# Editing an antibody against a helix-turn-helix DNA binding domain protein

The target is a helix-turn-helix DNA binding domain protein, possibly just one domain of it: MLCKLTTIKELDELPDGTTIEIEDRRGTRLYKEAGHWRSPTKTATQNMIAYVNVRRWGVTVIERGPSK

The starting design is an antibody Fv: VH: EVQLVESGGGLVQPGGSLRLSCAASGLTFRNFNMRWVRQAPGKGLEWVSLIRVSGNTFYADSVKGRFIISRHNSKNILYLQMNSLRAEDTAVYFCARGLGGTKNDVWGQGTAVTVSA VL: DIQLTQSPSFLSASVGDRVTITCRASQGISNDLAWYQQKPGRAPKLLIYAASNLQSGVPSRFSGSGSGTVFTLTISSLQPEDFATYYCQQHYTIPYTFGQGTKLEIK

Predicted structure:
Amino acid sequence: MLCKLTTIKELDELPDGTTIEIEDRRGTRLYKEAGHWRSPTKTATQNMIAYVNVRRWGVTVIERGPSK
Amino acid sequence: EVQLVESGGGLVQPGGSLRLSCAASGLTFRNFNMRWVRQAPGKGLEWVSLIRVSGNTFYADSVKGRFIISRHNSKNILYLQMNSLRAEDTAVYFCARGLGGTKNDVWGQGTAVTVSA
Amino acid sequence: DIQLTQSPSFLSASVGDRVTITCRASQGISNDLAWYQQKPGRAPKLLIYAASNLQSGVPSRFSGSGSGTVFTLTISSLQPEDFATYYCQQHYTIPYTFGQGTKLEIK
């Protein structure tokens, strides 16, 4: 059973290399790299997209990155 | 190599039921959103249904309430239960995988469903 | 629901021609548009994702552009194997609708 995250704190605690999916009707996937949420198809970081939507829609962790 | 193979198509009467299967191999199935897309004879592609990694399901209005998408992650199988079938459901049904909402990069070859009296 | 309208619906062209197919969305869809090629009796094949990204294994003569509401697929030099029907699909919101298709015939 996959956990649905609903808070910015939960996103910030995820390790680099983590992939999430936003549970809105768009279904955007983002990955965490060097402390930032990124899209493979956009150059700008997607932190605002992740933070606004985790609270509004929630996110699912698809694959958790390795711990350090 | 990633492969999707549909099965379960056939001839069925209006009002009948049919269950399609899509067997997946060569991938970490549980990490992918899965979709059904259909194509009526001589017509274009029509998105039918989606099941996400989260387990959330979505349907086109034309099939909502009649079709049920599901998945069995340990067996790498995607299903489409089709109930109360109508002539307009006649089509080739394709399964496809997607990475988030951005692309459908692997498709099966389709299974044909004919709904006729 | 977002309607995608392709133009033209039917196109006849010669080998070597530059071909452009347009997909228009009924509302803004950012870059959440993909292009597929389908030959008769075959499954669709992904060509372009996120409006302009070429899928691995697809010849470089295919390219995509656009954002918002107007998108194009271009074949820079048409080859005999490019005879097919082409579809756009949006992934901006459910339902993930397709365009009606463009059938490309080679003269």

Numbering is sequential along each chain. Antibody residues are marked heavy or light, and unmarked residues are the target's.

The heavy chain's CDR-H1 and CDR-H2 loops lie against the strand residues E21, R29, T60 and I62 and reach the loop residues E23 and D24. The light chain holds R25 and R26, further along that loop, and rests against T41.

All structures and outcomes here come from computer models, and none has been checked by experiment. Each round edits the best design so far, called the template, and is compared with it.

## 1. What do heavy N33→D and light I94→A do?

Heavy N33 hydrogen-bonds to E21, while light I94, in CDR-L3, lies against R25 and bonds to it through its backbone. Predicted affinity falls, so the starting design remains the template. Heavy D33 forms a salt bridge with R29 but sits near the like-charged E21, and light A94 keeps only the backbone bonds. Heavy R52 loses its salt bridges to E21 and E23, a plausible cost that cannot be assigned to either edit.

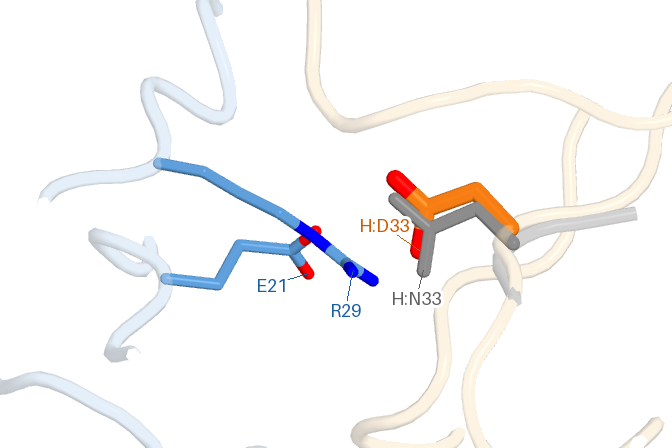
Heavy N33→D beside E21 and R29, with the old side chain gray, the new one orange and target residues blue. Here and below, any dashes link polar atoms that lie close in one sampled model; a bond that most other predictions lack is treated as absent in the text.

## 2. How do heavy N31→Y and heavy S54→G fare?

Heavy N31 touches I62 and makes a backbone hydrogen bond to R29; heavy S54 bonds to E23 and touches T60. The pair is expected to reduce affinity sharply and is discarded. The model cannot place the antibody reliably, leaving it unclear whether added bulk or the missing hydroxyl matters more.

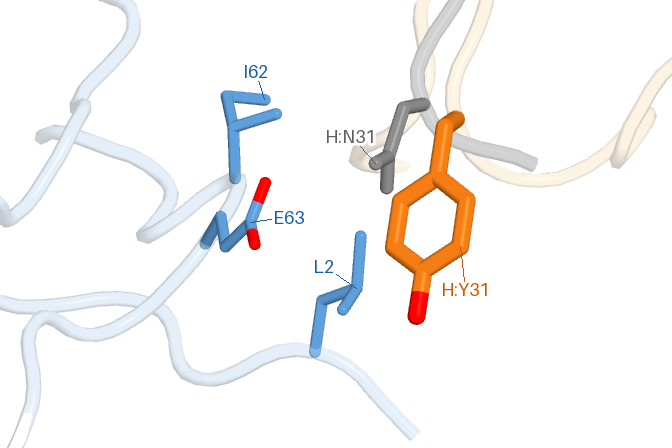
Heavy N31→Y with L2, I62 and E63.

## 3. What follows from light Y92→D?

The ring of light Y92, in CDR-L3, rests against R26. The modelled interface deteriorates, and the tyrosine stays. Light D92 makes a salt bridge with R26, but light I94 loses its backbone bonds to R25 and heavy R52 its bridge to E21. The new charge pair apparently cannot repay those losses.

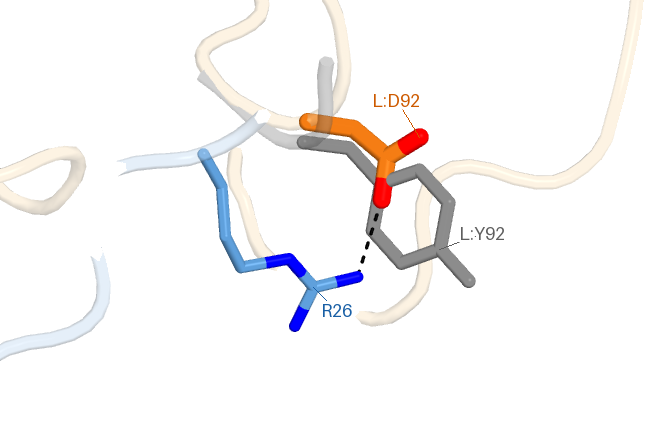
Light Y92→D with R26.

## 4. What about heavy G101→Y and light N31→W?

Heavy G101, in CDR-H3, only grazes G27, and light N31, in CDR-L1, brushes T41 and K42. These edits are predicted to diminish binding greatly and are dropped. No trustworthy arrangement emerges; one or both rings may be too large for the space.

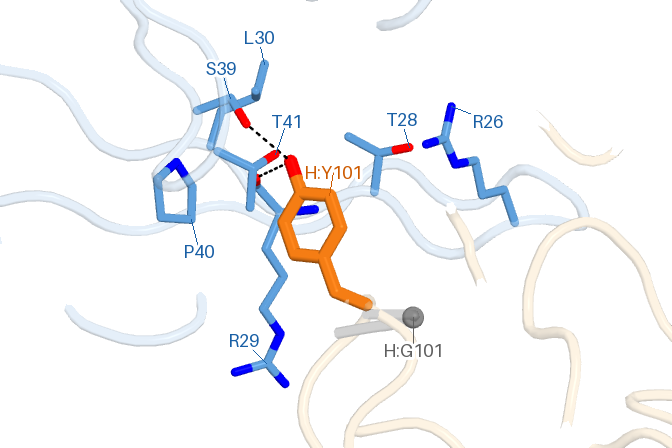
Heavy G101→Y with R26, T28, R29 and T41 among the surrounding residues.

## 5. Does heavy L99→E change anything?

Heavy L99, in CDR-H3, has no consistent contact with the target. Predicted affinity rises, and this design becomes the template. Heavy E99 lies against R29. An acid probably suits that positive neighbour, although no salt bridge appears.

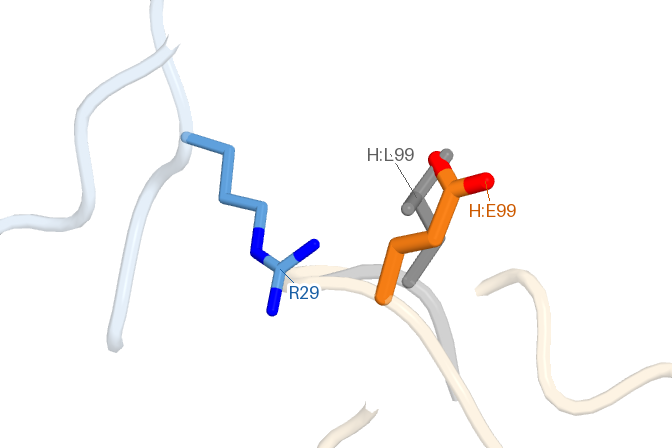
Heavy L99→E with R29.

## 6. What is the effect of heavy N56→Y?

Heavy N56, in CDR-H2, hydrogen-bonds to E23. Predicted affinity holds about level, so the template stands. Heavy Y56 spreads over M1, K4 and E23 and bonds to K4, while heavy S54 gains a backbone bond to L2. Losing the asparagine's bond and the contact between heavy E99 and R29 may cancel these gains.

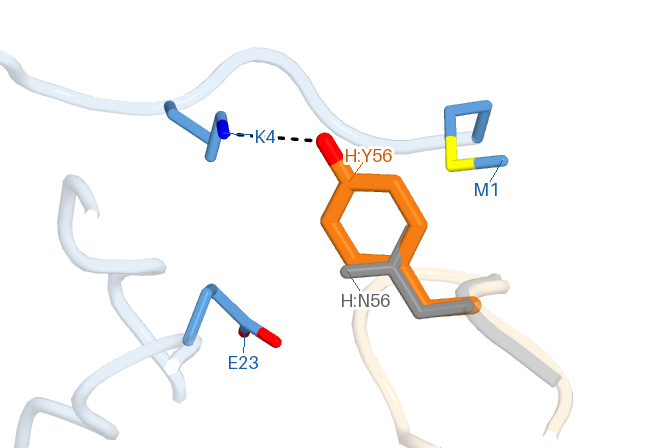
Heavy N56→Y with M1, K4 and E23.

## 7. Where do heavy S54→E and light I94→W lead?

Heavy S54 contacts E23 and T60, and light I94 holds R25. Together the edits are expected to reduce affinity, and neither is kept. Heavy E54 brings negative charge close to E21 and E23, heavy N56 loses its bond to E23, and light W94 scarcely reaches R25. Repulsion and lost hydrogen bonds could both contribute.

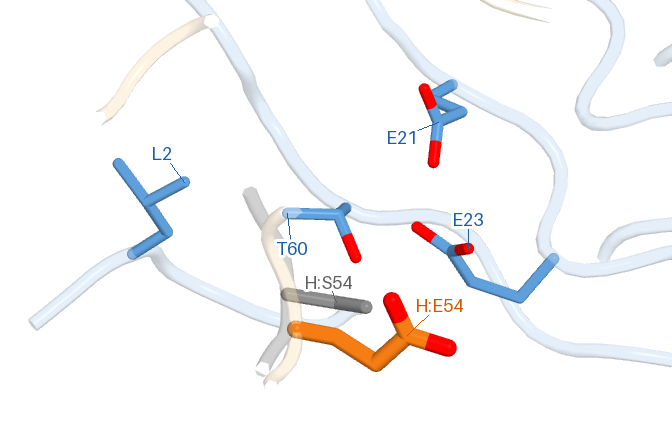
Heavy S54→E with L2, E21, E23 and T60.

## 8. And heavy S54→T with light I94→L?

These edits replace the same partners of E23 and R25 with chemically similar residues. The modelled interface deteriorates severely, leaving the template unchanged. Heavy T54 touches E23 without bonding to it, light L94 all but leaves R25, and heavy N56 and heavy E99 lose their contacts. Exact shape seems to matter at one or both sites.

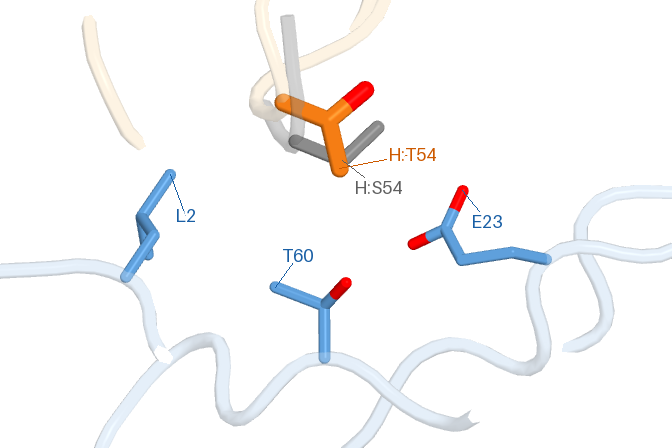
Heavy S54→T with L2, E23 and T60.

## 9. What does heavy N33→Y do?

Heavy N33 supplies a hydrogen bond to E21 from CDR-H1. This single edit is predicted to diminish binding drastically and is set aside. The model finds no dependable placement, perhaps because a ring cannot fit beside E21 and R29.

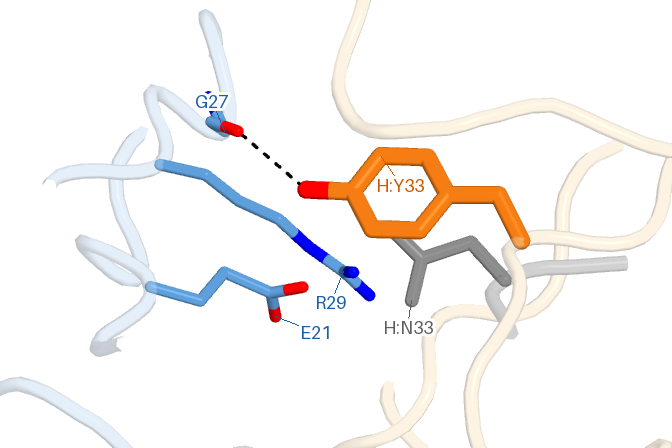
Heavy N33→Y with E21, G27 and R29.

## 10. How do heavy N33→D and light S30→D fare?

Heavy N33 bonds to E21, while light S30, in CDR-L1, only skims R26 and K42. The pair is expected to enhance affinity, and both edits enter the template. Heavy D33 pairs with R29 despite the nearby E21, and light D30 forms salt bridges with R26 and K42. Matching these positive charges probably helps, but neither edit is tested alone.

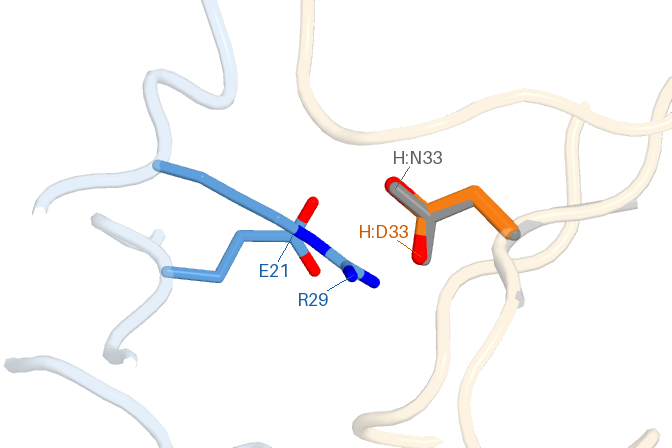
Heavy N33→D with E21 and R29.

## 11. What comes of heavy D33→F and light D32→A?

Heavy D33 makes a salt bridge with R29, and light D32, in CDR-L1, makes one with R26. Predicted affinity falls steeply, so both aspartates stay. The complex cannot be modelled with confidence. Removing both acids is a likely cause, as is placing a ring at heavy position 33 again.

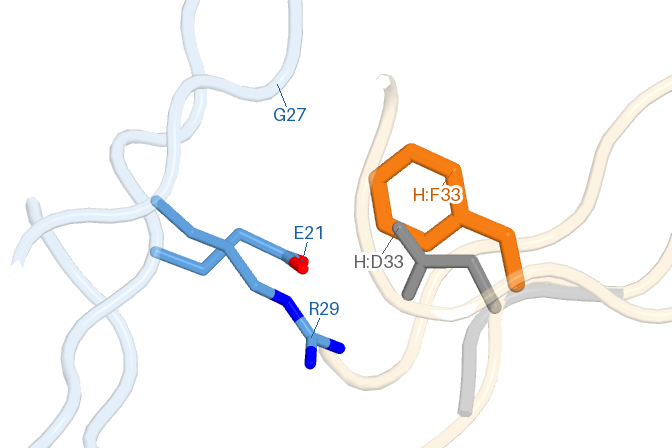
Heavy D33→F with E21, G27 and R29.

## 12. What happens with heavy R52→K and light Y92→F?

In this template, heavy R52 pairs with E23 and bonds to the D24 backbone, while light Y92 lies against R26. The modelled interface deteriorates badly, and neither edit is retained. Heavy K52 bridges E21 and E23 and bonds to the backbone of I22 instead of D24; light F92 still touches R26. These contacts do not explain so large a drop.

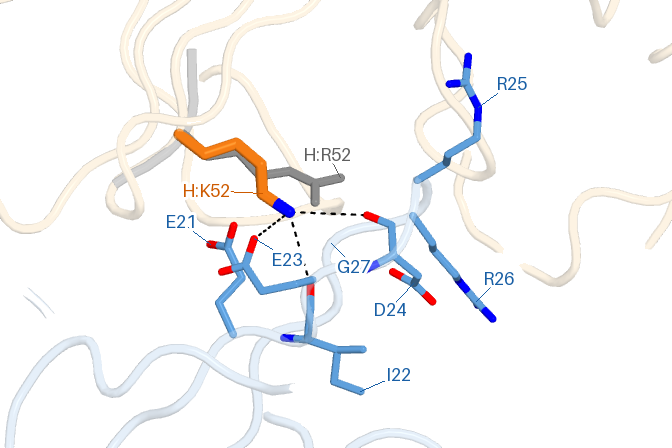
Heavy R52→K with the stretch from E21 to G27.

## 13. What about light N53→Y and light Y96→F?

Light N53, in CDR-L2, grazes T41, and light Y96, in CDR-L3, hydrogen-bonds to the R26 backbone. Predicted affinity hardly moves, and the template is kept. Light Y53 rests on T41 and bonds to its backbone, but light F96 lacks the bonding hydroxyl and light D30 loses K42. Gains and losses may balance.

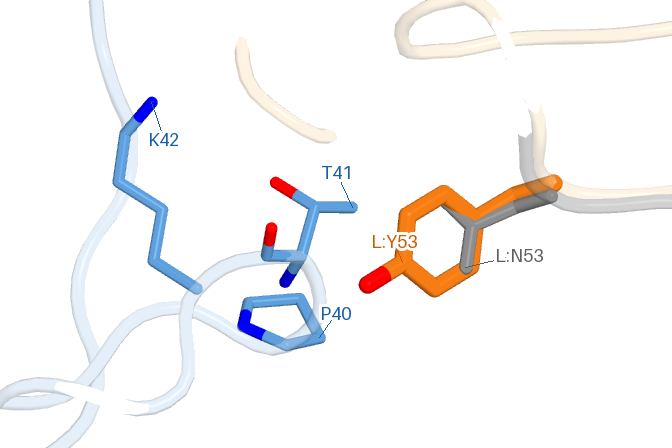
Light N53→Y with P40, T41 and K42.

## 14. Where do heavy R52→K and light I94→Q lead?

Heavy R52 engages E23 and D24, and light I94 holds R25. The combination is predicted to diminish binding and is not adopted. Light Q94 preserves the R25 contacts. Heavy K52 bridges E21 and E23 but misses the D24 backbone, and heavy N56 loses E23. Arginine's broader hydrogen-bonding head may matter, though lysine is never tried alone.

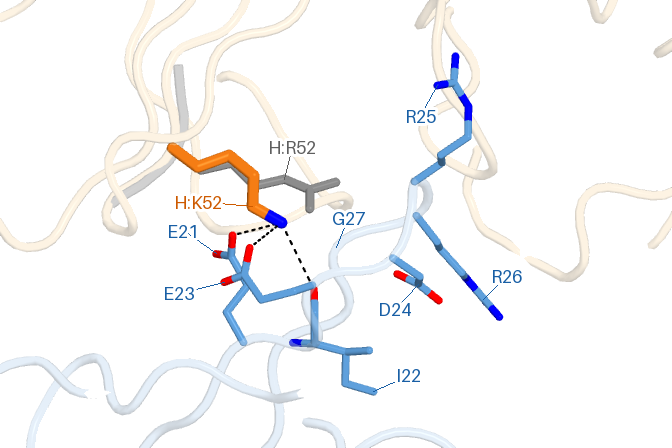
Heavy R52→K with residues E21 through G27.

## 15. What does light I94→A do by itself?

Light I94 meets R25 through both side chain and backbone. The modelled interface is essentially as good as before, and the template stays. Light A94 retains the backbone bonds, while heavy F58 and heavy R52 pick up contacts with R25. This suggests that the backbone bonds count for more than the isoleucine side chain.

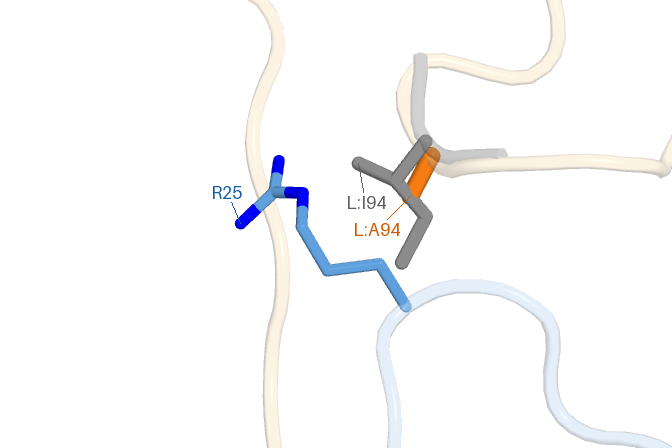
Light I94→A with R25.

## 16. How do heavy G101→S and heavy N104→D fare?

Heavy G101 now shares a backbone hydrogen bond with G27, whereas heavy N104, also in CDR-H3, makes no lasting target contact. The edits are predicted to boost binding, and both join the template. Heavy S101 keeps the G27 bond and touches R26, and heavy R52 regains its bridge to E21. Heavy D104 makes no steady contact either. A snugger fit may explain the gain, but the edits' shares are unknown.

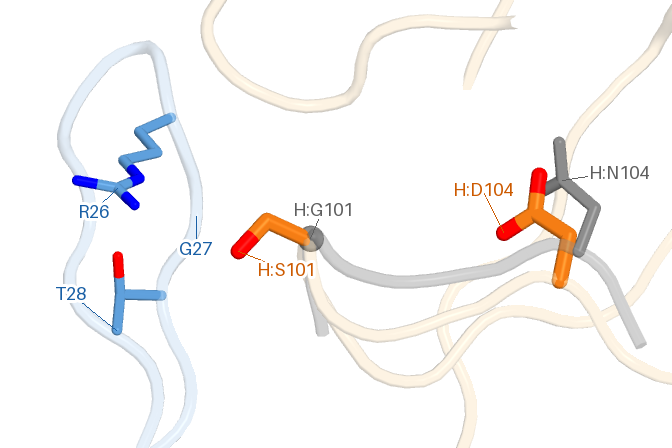
Heavy G101→S and heavy N104→D with R26, G27 and T28.

## 17. What follows from light D32→Y and light I94→D?

Light D32 forms a salt bridge with R26, and light I94 has its backbone bonds to R25. Predicted affinity falls, so both edits are discarded. Light Y32 merely leans on R26, light D94 trades the backbone bonds for a salt bridge with R25, and heavy R52 loses both its bridges. New bonds from heavy S101 to R26 apparently fail to compensate.

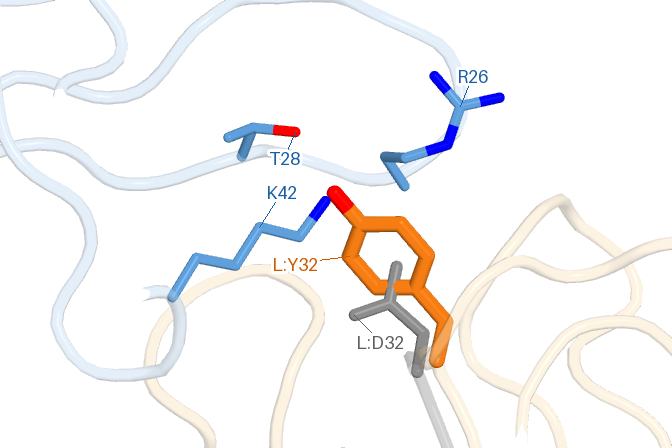
Light D32→Y with R26, T28 and K42.

## What does this target want from a binder?

The best design is the template from round 16, carrying heavy N33→D, L99→E, G101→S and N104→D, plus light S30→D. Its interface is modelled with confidence, and its predicted affinity is far above that of the start.

Its sequence is: VH: EVQLVESGGGLVQPGGSLRLSCAASGLTFRNFDMRWVRQAPGKGLEWVSLIRVSGNTFYADSVKGRFIISRHNSKNILYLQMNSLRAEDTAVYFCARGEGSTKDDVWGQGTAVTVSA VL: DIQLTQSPSFLSASVGDRVTITCRASQGIDNDLAWYQQKPGRAPKLLIYAASNLQSGVPSRFSGSGSGTVFTLTISSLQPEDFATYYCQQHYTIPYTFGQGTKLEIK

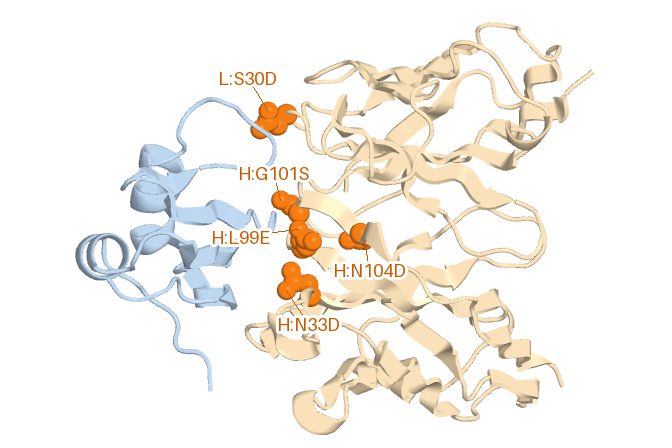
The whole final complex, with the target pale blue, the binder pale orange and side chains that differ from the start as orange spheres.

The predictions favor acids facing the target's positive residues: light D30 and light D32 at R26, with light D30 also reaching K42, and heavy D33 and heavy E99 near R29. At the acidic E21 and E23, they favor heavy R52 supported by the small, polar heavy S54.

The loop from R25 to G27 appears to want backbone hydrogen bonds, supplied by light I94, light Y96 and a small residue at heavy 101, along with the ring of light Y92 against R26. Heavy N31 and heavy V53 cover I62, while light Y49 and light A50 cover T41.

The models argue against rings at heavy 33 and against gaining a salt bridge at the expense of the R25 backbone bonds. Lysine at heavy 52, replacements for heavy S54 or light D32, and bulky residues at heavy 31, heavy 101 or light 31 also look risky, though each is seen only alongside another edit.